Scientist: A leucine set among prolines marks the site on our target, an SCP2 domain-containing protein from unclassified Candidatus Altiarchaeales.

The target sequence, possibly one domain of the protein, is: MEININYKAVEARRNYFPEGNVEIRNNATITNMSKKDDKFEVSFVFTANFEPNIGVIRLEGEMSMLNLNEEDKHAVGEWEKSGRKKMPDAMMQKINHIMISNCMIEATVLSRDVKLPAPLPPIIPPQPAGKKEDNKFTGSYIR

The starting minibinder is: SNKEFALDLLLIHYKLKKALGLPEPPGLYKKDGNFKVEIKDKDGNVTEIDIELMVFIYKGSDEEISDEELERRYEASKKQIEDYFDQ

In silico complex, binder last:
């Protein structure tokens, strides 16, 4: 199976350097799924929101899946038989995994460009043993 | 599962930090927070990953860490996610 991603629009914006808690909310919407010959295509919008109003990363694009194996072809066939309403769970999970993984990689590169944290599960420093107050722990990942 | 998906995203983060040297931005403050991913299909069906994390806050300082220290932090973060889903 071959995967091609075409991003039609990208946006990265940081409004502030945060001074408090930042909540990262990631959203993806599949706006269309279609089949043409041997190509299955998924249109999407991905957004990483850095709250409150710290910044946003937005990706709009299409993912093309080519040369599907027989299992994946069967799943697309079942989706077609449903009137394009219901994709089998296993195939939907595969689509979501590939789509989100690729969007996260692109969003992380963009987050570096605008000095936002990666919109991925954080890699935390260990908490020093015995500390009783809020500590500033400096982690630095120099390029 | 959502656990596996969250762990795969953490692994992506680790690999990107290792490959690209992604420093924490200056002035970022976060003590507690949630990591959320929400996926909607065109019919409105939703898959959501939502984990509660403890995150240590740093300010205005870049410090280079070894590959060994980065791996240790990755393992600690992995355990945090595992404990969240296994509770």
């Amino acid at each position: 199976m071959e995967i091609n991603i075409n991003y039609k629009a990208v946006e990265a914006r940081r409004n502030y350097f945060p001074e408090g808690n930042v909540e990262i909310r990631n959203n993806a919407t599949i706006t269309n799924m279609s089949k043409k010959d041997d190509k299955f295509e998924v249109s999407f919008v991905f957004t990483a929101n850095f709250e409150p109003n710290i910044g946003v990363i937005r990706l709009e694009g299409e993912m093309s899946m080519l040369n599907l194996n027989e299992e994946d072809k069967h799943a697309v066939g079942e989706w077609e038989k449903s009137g394009r309403k219901k994709m089998p769970d296993a195939m939907m999970q595969k689509i979501n995994h590939i789509m989100i993984s690729n969007c996260m990689i692109e969003a992380t590169v963009l987050s570096r460009d605008v000095k936002l944290p990666a919109p991925l599960p954080p890699i935390i420093p260990p908490q020093p043993a015995g500390k009783k107050e809020d500590n500033k722990f400096t982690g630095s990942y120099i390029r | 599962s959502n656990k596996e998906f969250a762990l795969d995203l953490l692994l992506i983060h680790y690999k990107l930090k290792k490959a690209l040297g992604l420093p924490e931005p200056p002035g970022l403050y976060k003590k507690d927070g949630n990591f959320k991913v929400e996926i909607k299909d065109k019919d409105g069906n939703v898959t959501e990953i939502d984990i509660e994390l403890m995150v240590f806050i740093y300010k205005g300082s870049d410090e280079e860490i070894s590959d060994e220290e980065l791996e240790r932090r990755y393992e600690a973060s992995k355990k945090q996610i595992e404990d969240y889903f296994d509770q």

How do they meet?

Colleague: Every structure and every verdict on binding here is computed, not measured. That leucine is target Leu120. The binder's first helix lies against its loop and the target helix bearing Ile100 and Met104, while the binder's second strand pairs with target Ala28 and Ile30. Each trial builds on, and is compared with, the best design so far.

Scientist: What does G21K+L22M+E24P do?

Colleague: It gives a poorer predicted binder. In this binder loop, Met22 keeps target Arg112 and adds Thr108, Pro24 loses a faint touch on target Pro117, and position 21 stays unengaged. The pose shifts, but the contacts don't clearly explain the decline.

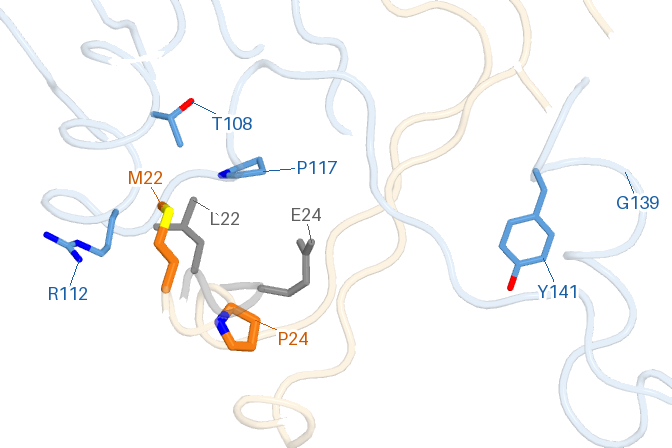
L22M and E24P near target Thr108, Arg112 and Pro117, with old side chains gray, new ones orange and target residues blue. Only one of the repeated predictions is pictured each time, with dashes for its possible hydrogen bonds; some don't hold up in repeat predictions, and the text doesn't count them.

Scientist: And L28N+K42E+I57D?

Colleague: The modelled interface improves greatly. On the first strand, binder Leu28 only grazes target Val22, whereas Asn28 makes backbone hydrogen bonds with target Gly20 and Val22. Binder loop residue 42 trades a backbone bond to target Ile30 for a salt bridge with target Arg84, while Asp57 stays peripheral. Strand pairing and charge matching probably help, though neither is isolated. All three edits are carried forward.

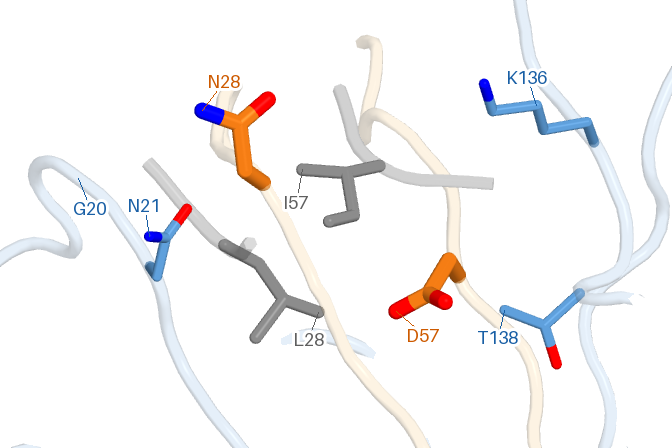
I57D and L28N near target Gly20, Asn21, Lys136 and Thr138, with the old binder laid onto the new pose.

Scientist: How does L20F+L22K+K40D fare?

Colleague: It is expected to reduce affinity sharply. Binder Lys22 gives up leucine's packing against target Thr108 and Arg112, and Phe20 hardly reaches the target. Binder Asp40 still pairs through its backbone but leaves target Thr29, perhaps because aspartate is too short to cover it.

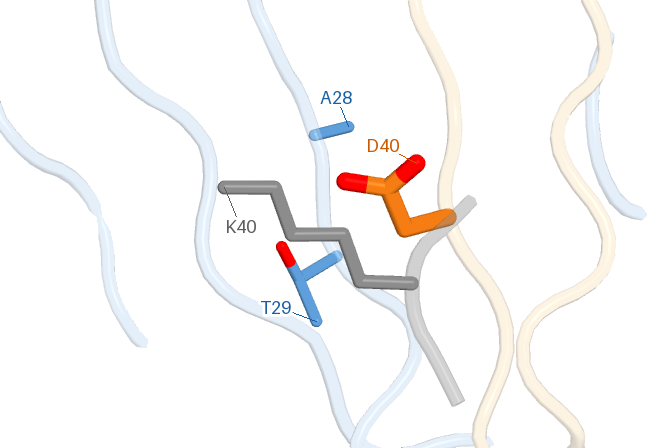
K40D beside target Ala28 and Thr29, with the old binder laid onto the new pose.

Scientist: What about N28R+K31V+I49E+Y58A?

Colleague: Predicted binding is about the same, so the edits are not kept. Binder Arg28 still pairs with target Val22, suggesting that this backbone bond doesn't need asparagine. Binder Val31 loses hydrogen bonds to target Ala118 and Leu120, Glu49 approaches the like-charged target Asp89, and Ala58 retains only target Pro122. New packing elsewhere may compensate.

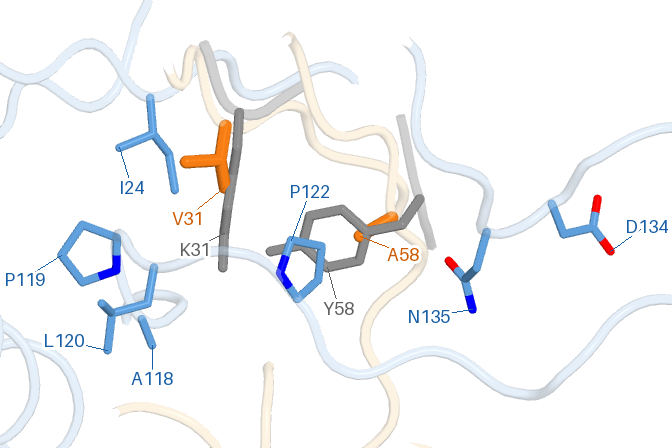
K31V and Y58A with target Ile24, Ala118, Leu120, Pro122 and Asn135.

Scientist: What comes of L9Y+L10V+I51M?

Colleague: A much poorer predicted binder. In the first helix, binder Tyr9 exchanges target Leu120 for Ile100, and the shorter Val10 only skims target Pro121. Binder Met51 also settles against target Ile100, while binder Phe5 loses it. Tyrosine may fit this nonpolar patch less neatly than leucine.

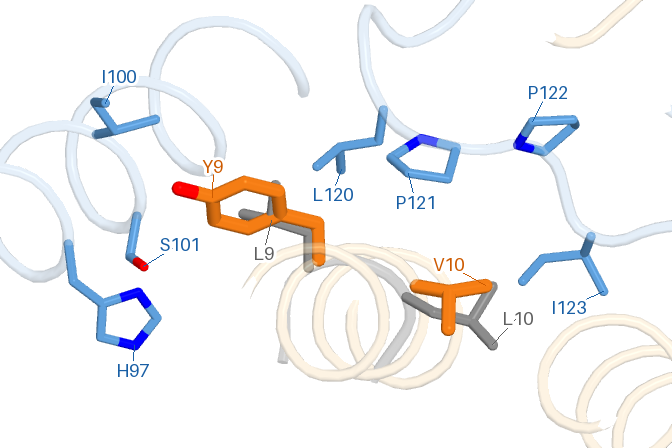
L9Y and L10V among target Ile100, Leu120, Pro121 and Ile123.

Scientist: And Y29W+F35L+L53M+M54W?

Colleague: The modelled interface deteriorates badly, and the pose moves. Binder Phe35, on the second strand, reaches target Asn26, Phe46, Ile100 and Met104; leucine keeps only Asn26. Binder Trp29 swaps target Pro18 for Ile24, while Met53 and Trp54 add little. Losing the hydrophobic cluster around position 35 is a plausible cause.

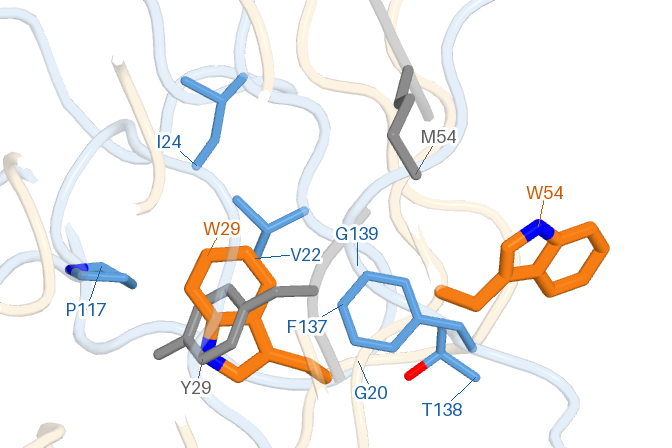
Y29W and M54W with target Val22, Ile24, Pro117 and Phe137.

Scientist: How does I39V+N45V+M54I+Y74Q turn out?

Colleague: Expected affinity falls steeply. Binder Val39 preserves packing with target Ile30 and Met92, Ile54 leaves target Phe137, and positions 45 and 74 shed only marginal contacts. The cost may be indirect, since binder Leu10 and His13 lose packing along the target's proline-rich loop.

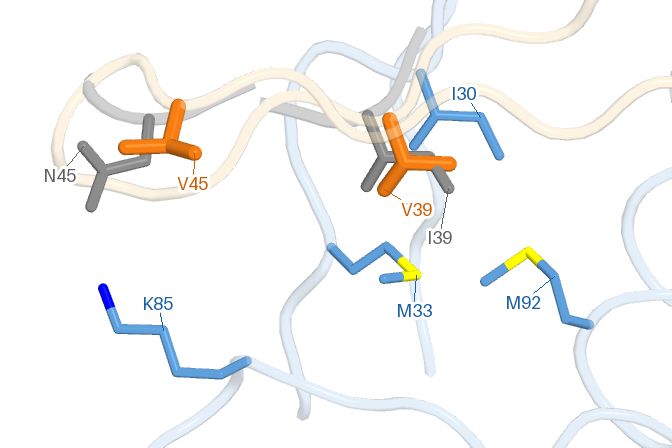
I39V and N45V near target Ile30, Met33, Lys85 and Met92.

Scientist: What happens with L22Y+I39L+E42R?

Colleague: This is a far poorer predicted binder. Reversing the charge at binder position 42 removes the salt bridge to target Arg84, which another arginine would tend to repel. In the shifted pose, binder Leu39 loses target Ile30 and Met92, and Tyr22 loses target Thr108. Any of these could contribute.

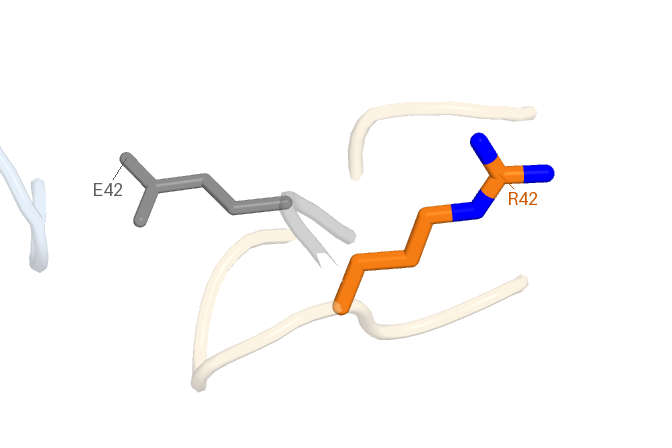
E42R, with the old binder laid onto the new pose and no target residue near enough to draw.

Scientist: And F5H+E24F+F35L+Y84W?

Colleague: These edits are expected to reduce affinity greatly. Binder Leu35 again misses target Phe46 and Met104, and His5, in the first helix, lets go of target His97. Binder Phe24 keeps target Pro117, and Trp84 stays off the interface. The repeat casts suspicion on leucine at 35 without isolating it.

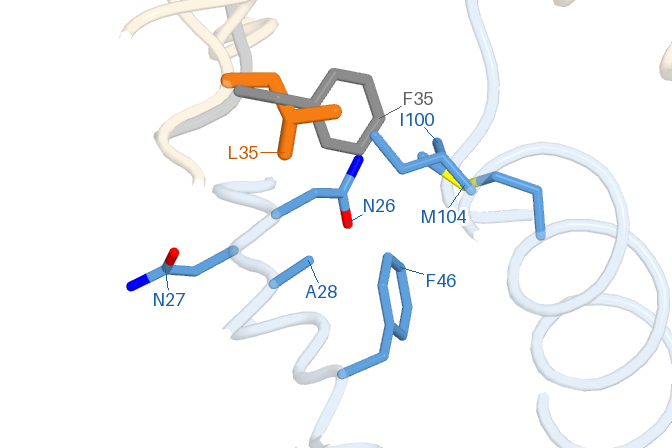
F35L with target Asn26, Phe46, Ile100 and Met104.

Scientist: What does S1E+I12S+F35M give?

Colleague: The modelled interface holds about level, and the best design so far stands. Binder Met35 loses target Phe46 but, unlike leucine, keeps Met104, so a long, flexible side chain may stand in for the ring. Binder Ser12 retains target Ile105 while losing Ser101 and Leu120, and Glu1 remains at the fringe.

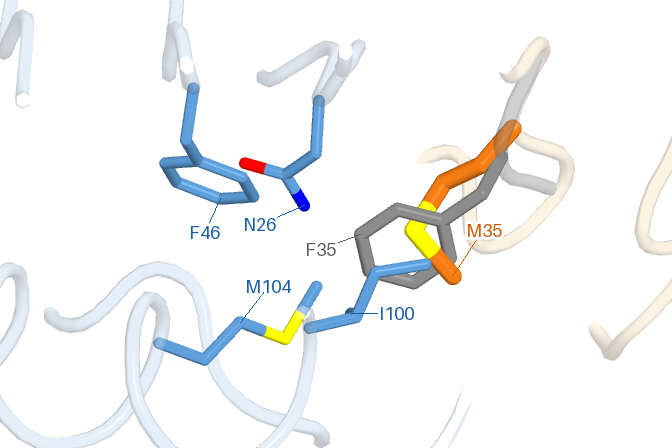
F35M beside target Asn26, Phe46, Ile100 and Met104.

Scientist: How about K36M+V37Y+K40H?

Colleague: The result is a poorer predicted binder. Along the second strand, binder Met36 loses the backbone bond to target Ala28, and Tyr37 moves from target Ile30 and Asn96 to Ile100. Binder His40 keeps lysine's contacts. The bulky tyrosine may disturb how the strands lie together.

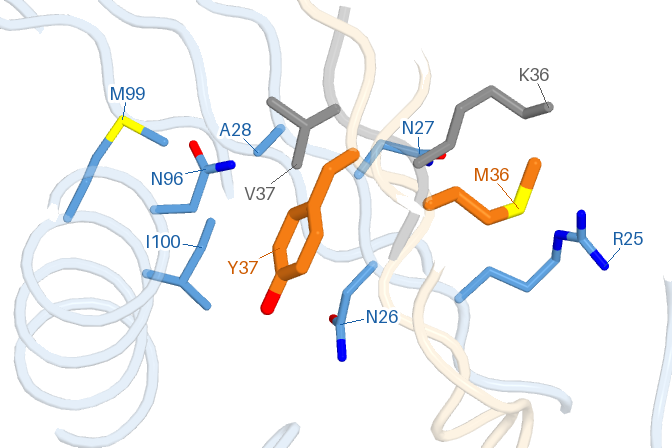
V37Y and K36M near target Asn26, Ala28, Asn96 and Ile100.

Scientist: And the trial with L9F+E24M+Y58I?

Colleague: The modelled interface deteriorates severely. Binder Phe9 adds target Met104 and Ile123, but the pose shifts and binder Leu10 and His13 lose packing on the proline-rich loop, so the ring may crowd its neighbours. Binder Met24 moves from target Pro117 to Thr108, and Ile58, on the fourth strand, disengages.

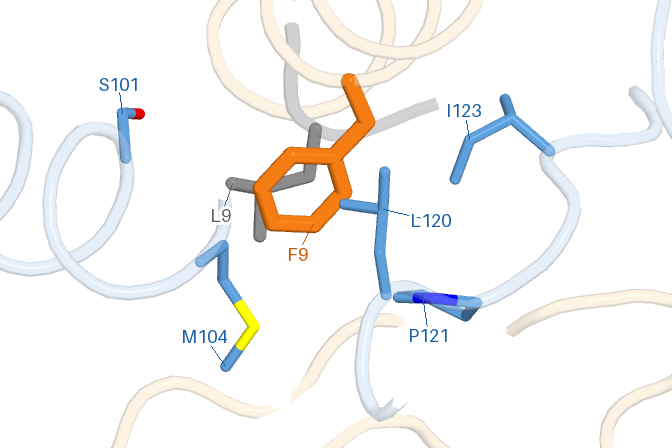
L9F among target Ser101, Met104, Leu120, Pro121 and Ile123.

Scientist: What follows from K36E+D43E+E52M?

Colleague: It is expected to reduce affinity. Binder loop residue 43 loses its salt bridge with target Lys85 despite keeping its charge, as does binder Asp41, which suggests that geometry matters too. Binder Glu36 drops the backbone bond to target Ala28, and Met52 merely brushes target Pro122.

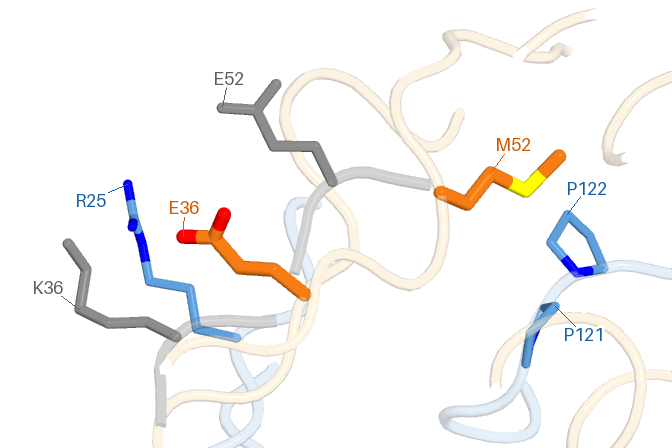
K36E and E52M near target Arg25, Pro121 and Pro122, with the old binder laid onto the new pose.

Scientist: How does F5L+E38K+K40L+M54P fare?

Colleague: It is expected to enhance affinity, and all four edits are carried forward. Binder Leu40 keeps its contacts with target Thr29 and Ile30 and adds Thr31, plausibly because leucine suits the threonines' methyl groups. Binder Leu5 and Lys38 preserve their predecessors' contacts, while Pro54 releases target Phe137. No single edit can take the credit.

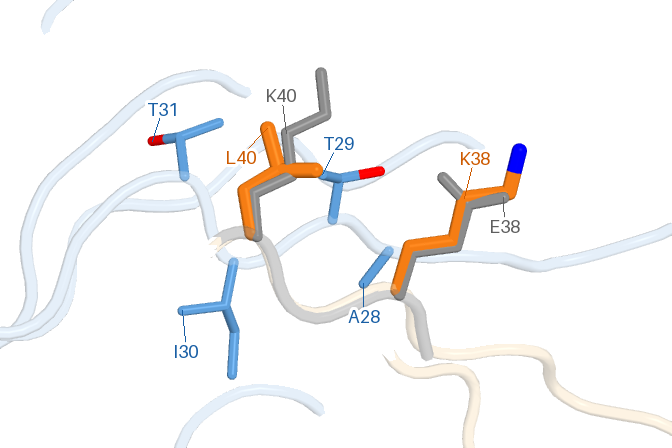
E38K and K40L along target Ala28, Thr29, Ile30 and Thr31.

Scientist: What about H13V+E24M+N45K?

Colleague: The modelled interface deteriorates. In the first helix, binder His13 hydrogen-bonds to the backbone of target Pro121. Valine's side chain cannot, and it also loses target Ala118 and Pro122, which probably contributes. Binder Met24 loosens from target Pro117, and Lys45 loses a glancing contact with target Lys85.

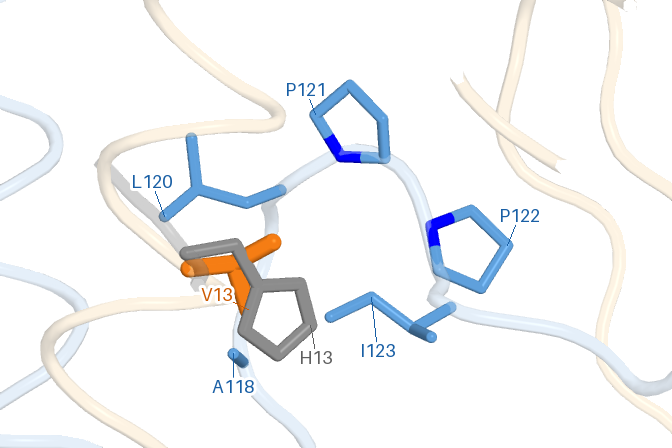
H13V with target Ala118, Leu120, Pro121, Pro122 and Ile123.

Scientist: And L10A+L22P+F56L?

Colleague: That makes a much poorer predicted binder. Binder Ala10 no longer reaches target Pro121, and Pro22 gives up packing on target Thr108 and Arg112. Binder Leu56 still covers target Pro121 and Pro122, so the two removed leucines are the likelier explanation.

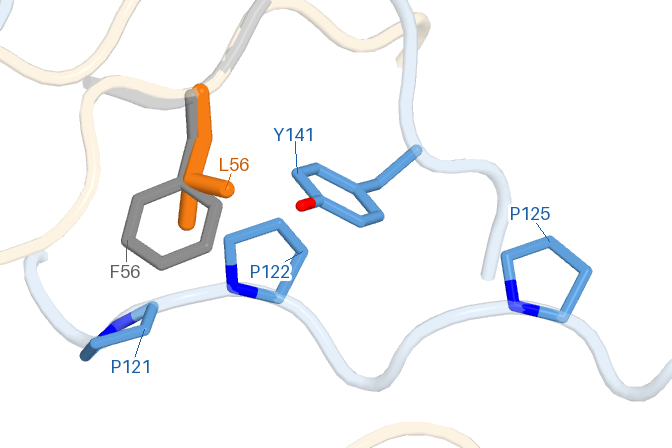
F56L near target Pro121, Pro122, Pro125 and Tyr141.

Scientist: What does L9G+L22T+E24P+S61A do?

Colleague: Predicted binding is far poorer, and no reliable pose emerges, so new contacts can't be read. Binder Leu9 otherwise sits against target Ile100, Met104, Leu120 and Pro121. Glycine removes that side chain and tends to destabilize helices, though the loop edits may share the blame.

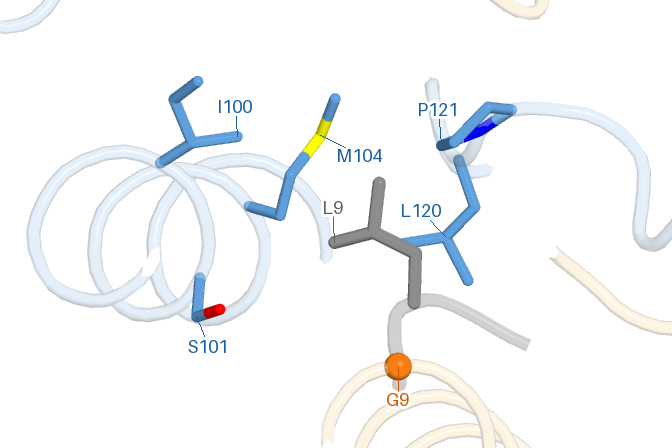
L9G with target Ile100, Ser101, Met104, Leu120 and Pro121.

Scientist: Which design comes out best overall?

Colleague: The one combining L28N+K42E+I57D with F5L+E38K+K40L+M54P. It is a far better predicted binder than the start, with a confidently modelled interface.

Its sequence is: SNKELALDLLLIHYKLKKALGLPEPPGNYKKDGNFKVKILDEDGNVTEIDIELPVFDYKGSDEEISDEELERRYEASKKQIEDYFDQ

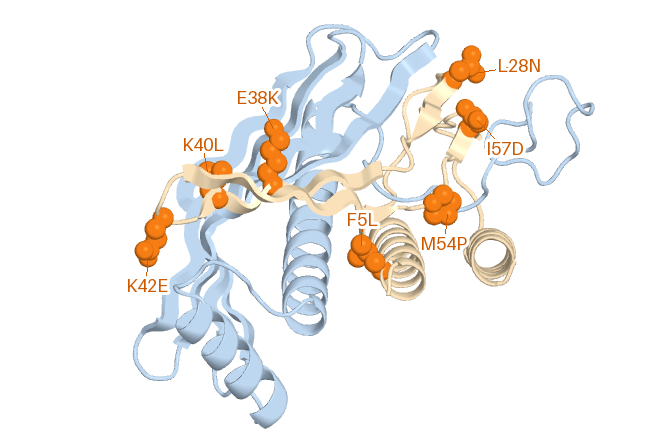
The final complex, with the target pale blue, the binder pale orange and side chains that differ from the start as orange spheres.

Scientist: So what does this target want from a binder?

Colleague: The edits come in groups, so preferences at single positions are inferences. On the binder's first helix, the predictions favor Leu9 and Leu10 against the target's proline-rich loop, with His13 bonding to its backbone. They also favor binder Leu22 against target Thr108 and Arg112, and phenylalanine, or perhaps methionine, at binder position 35 to reach target Met104.

Along the strands, they favor backbone pairing from binder positions 28 to 32 with target Gly20 to Ile24, and from binder positions 36 to 40 with target Ala28 and Ile30. Binder Val37, Ile39 and Leu40 add aliphatic packing there. Just beyond, acidic binder Asp41, Glu42 and Asp43 meet target Arg84 and Lys85.

The predictions argue against aromatics or glycine at binder position 9, smaller side chains at 10 and 13, replacing Leu22, leucine at 35, a positive charge at 42, and changes that loosen the strand pairing.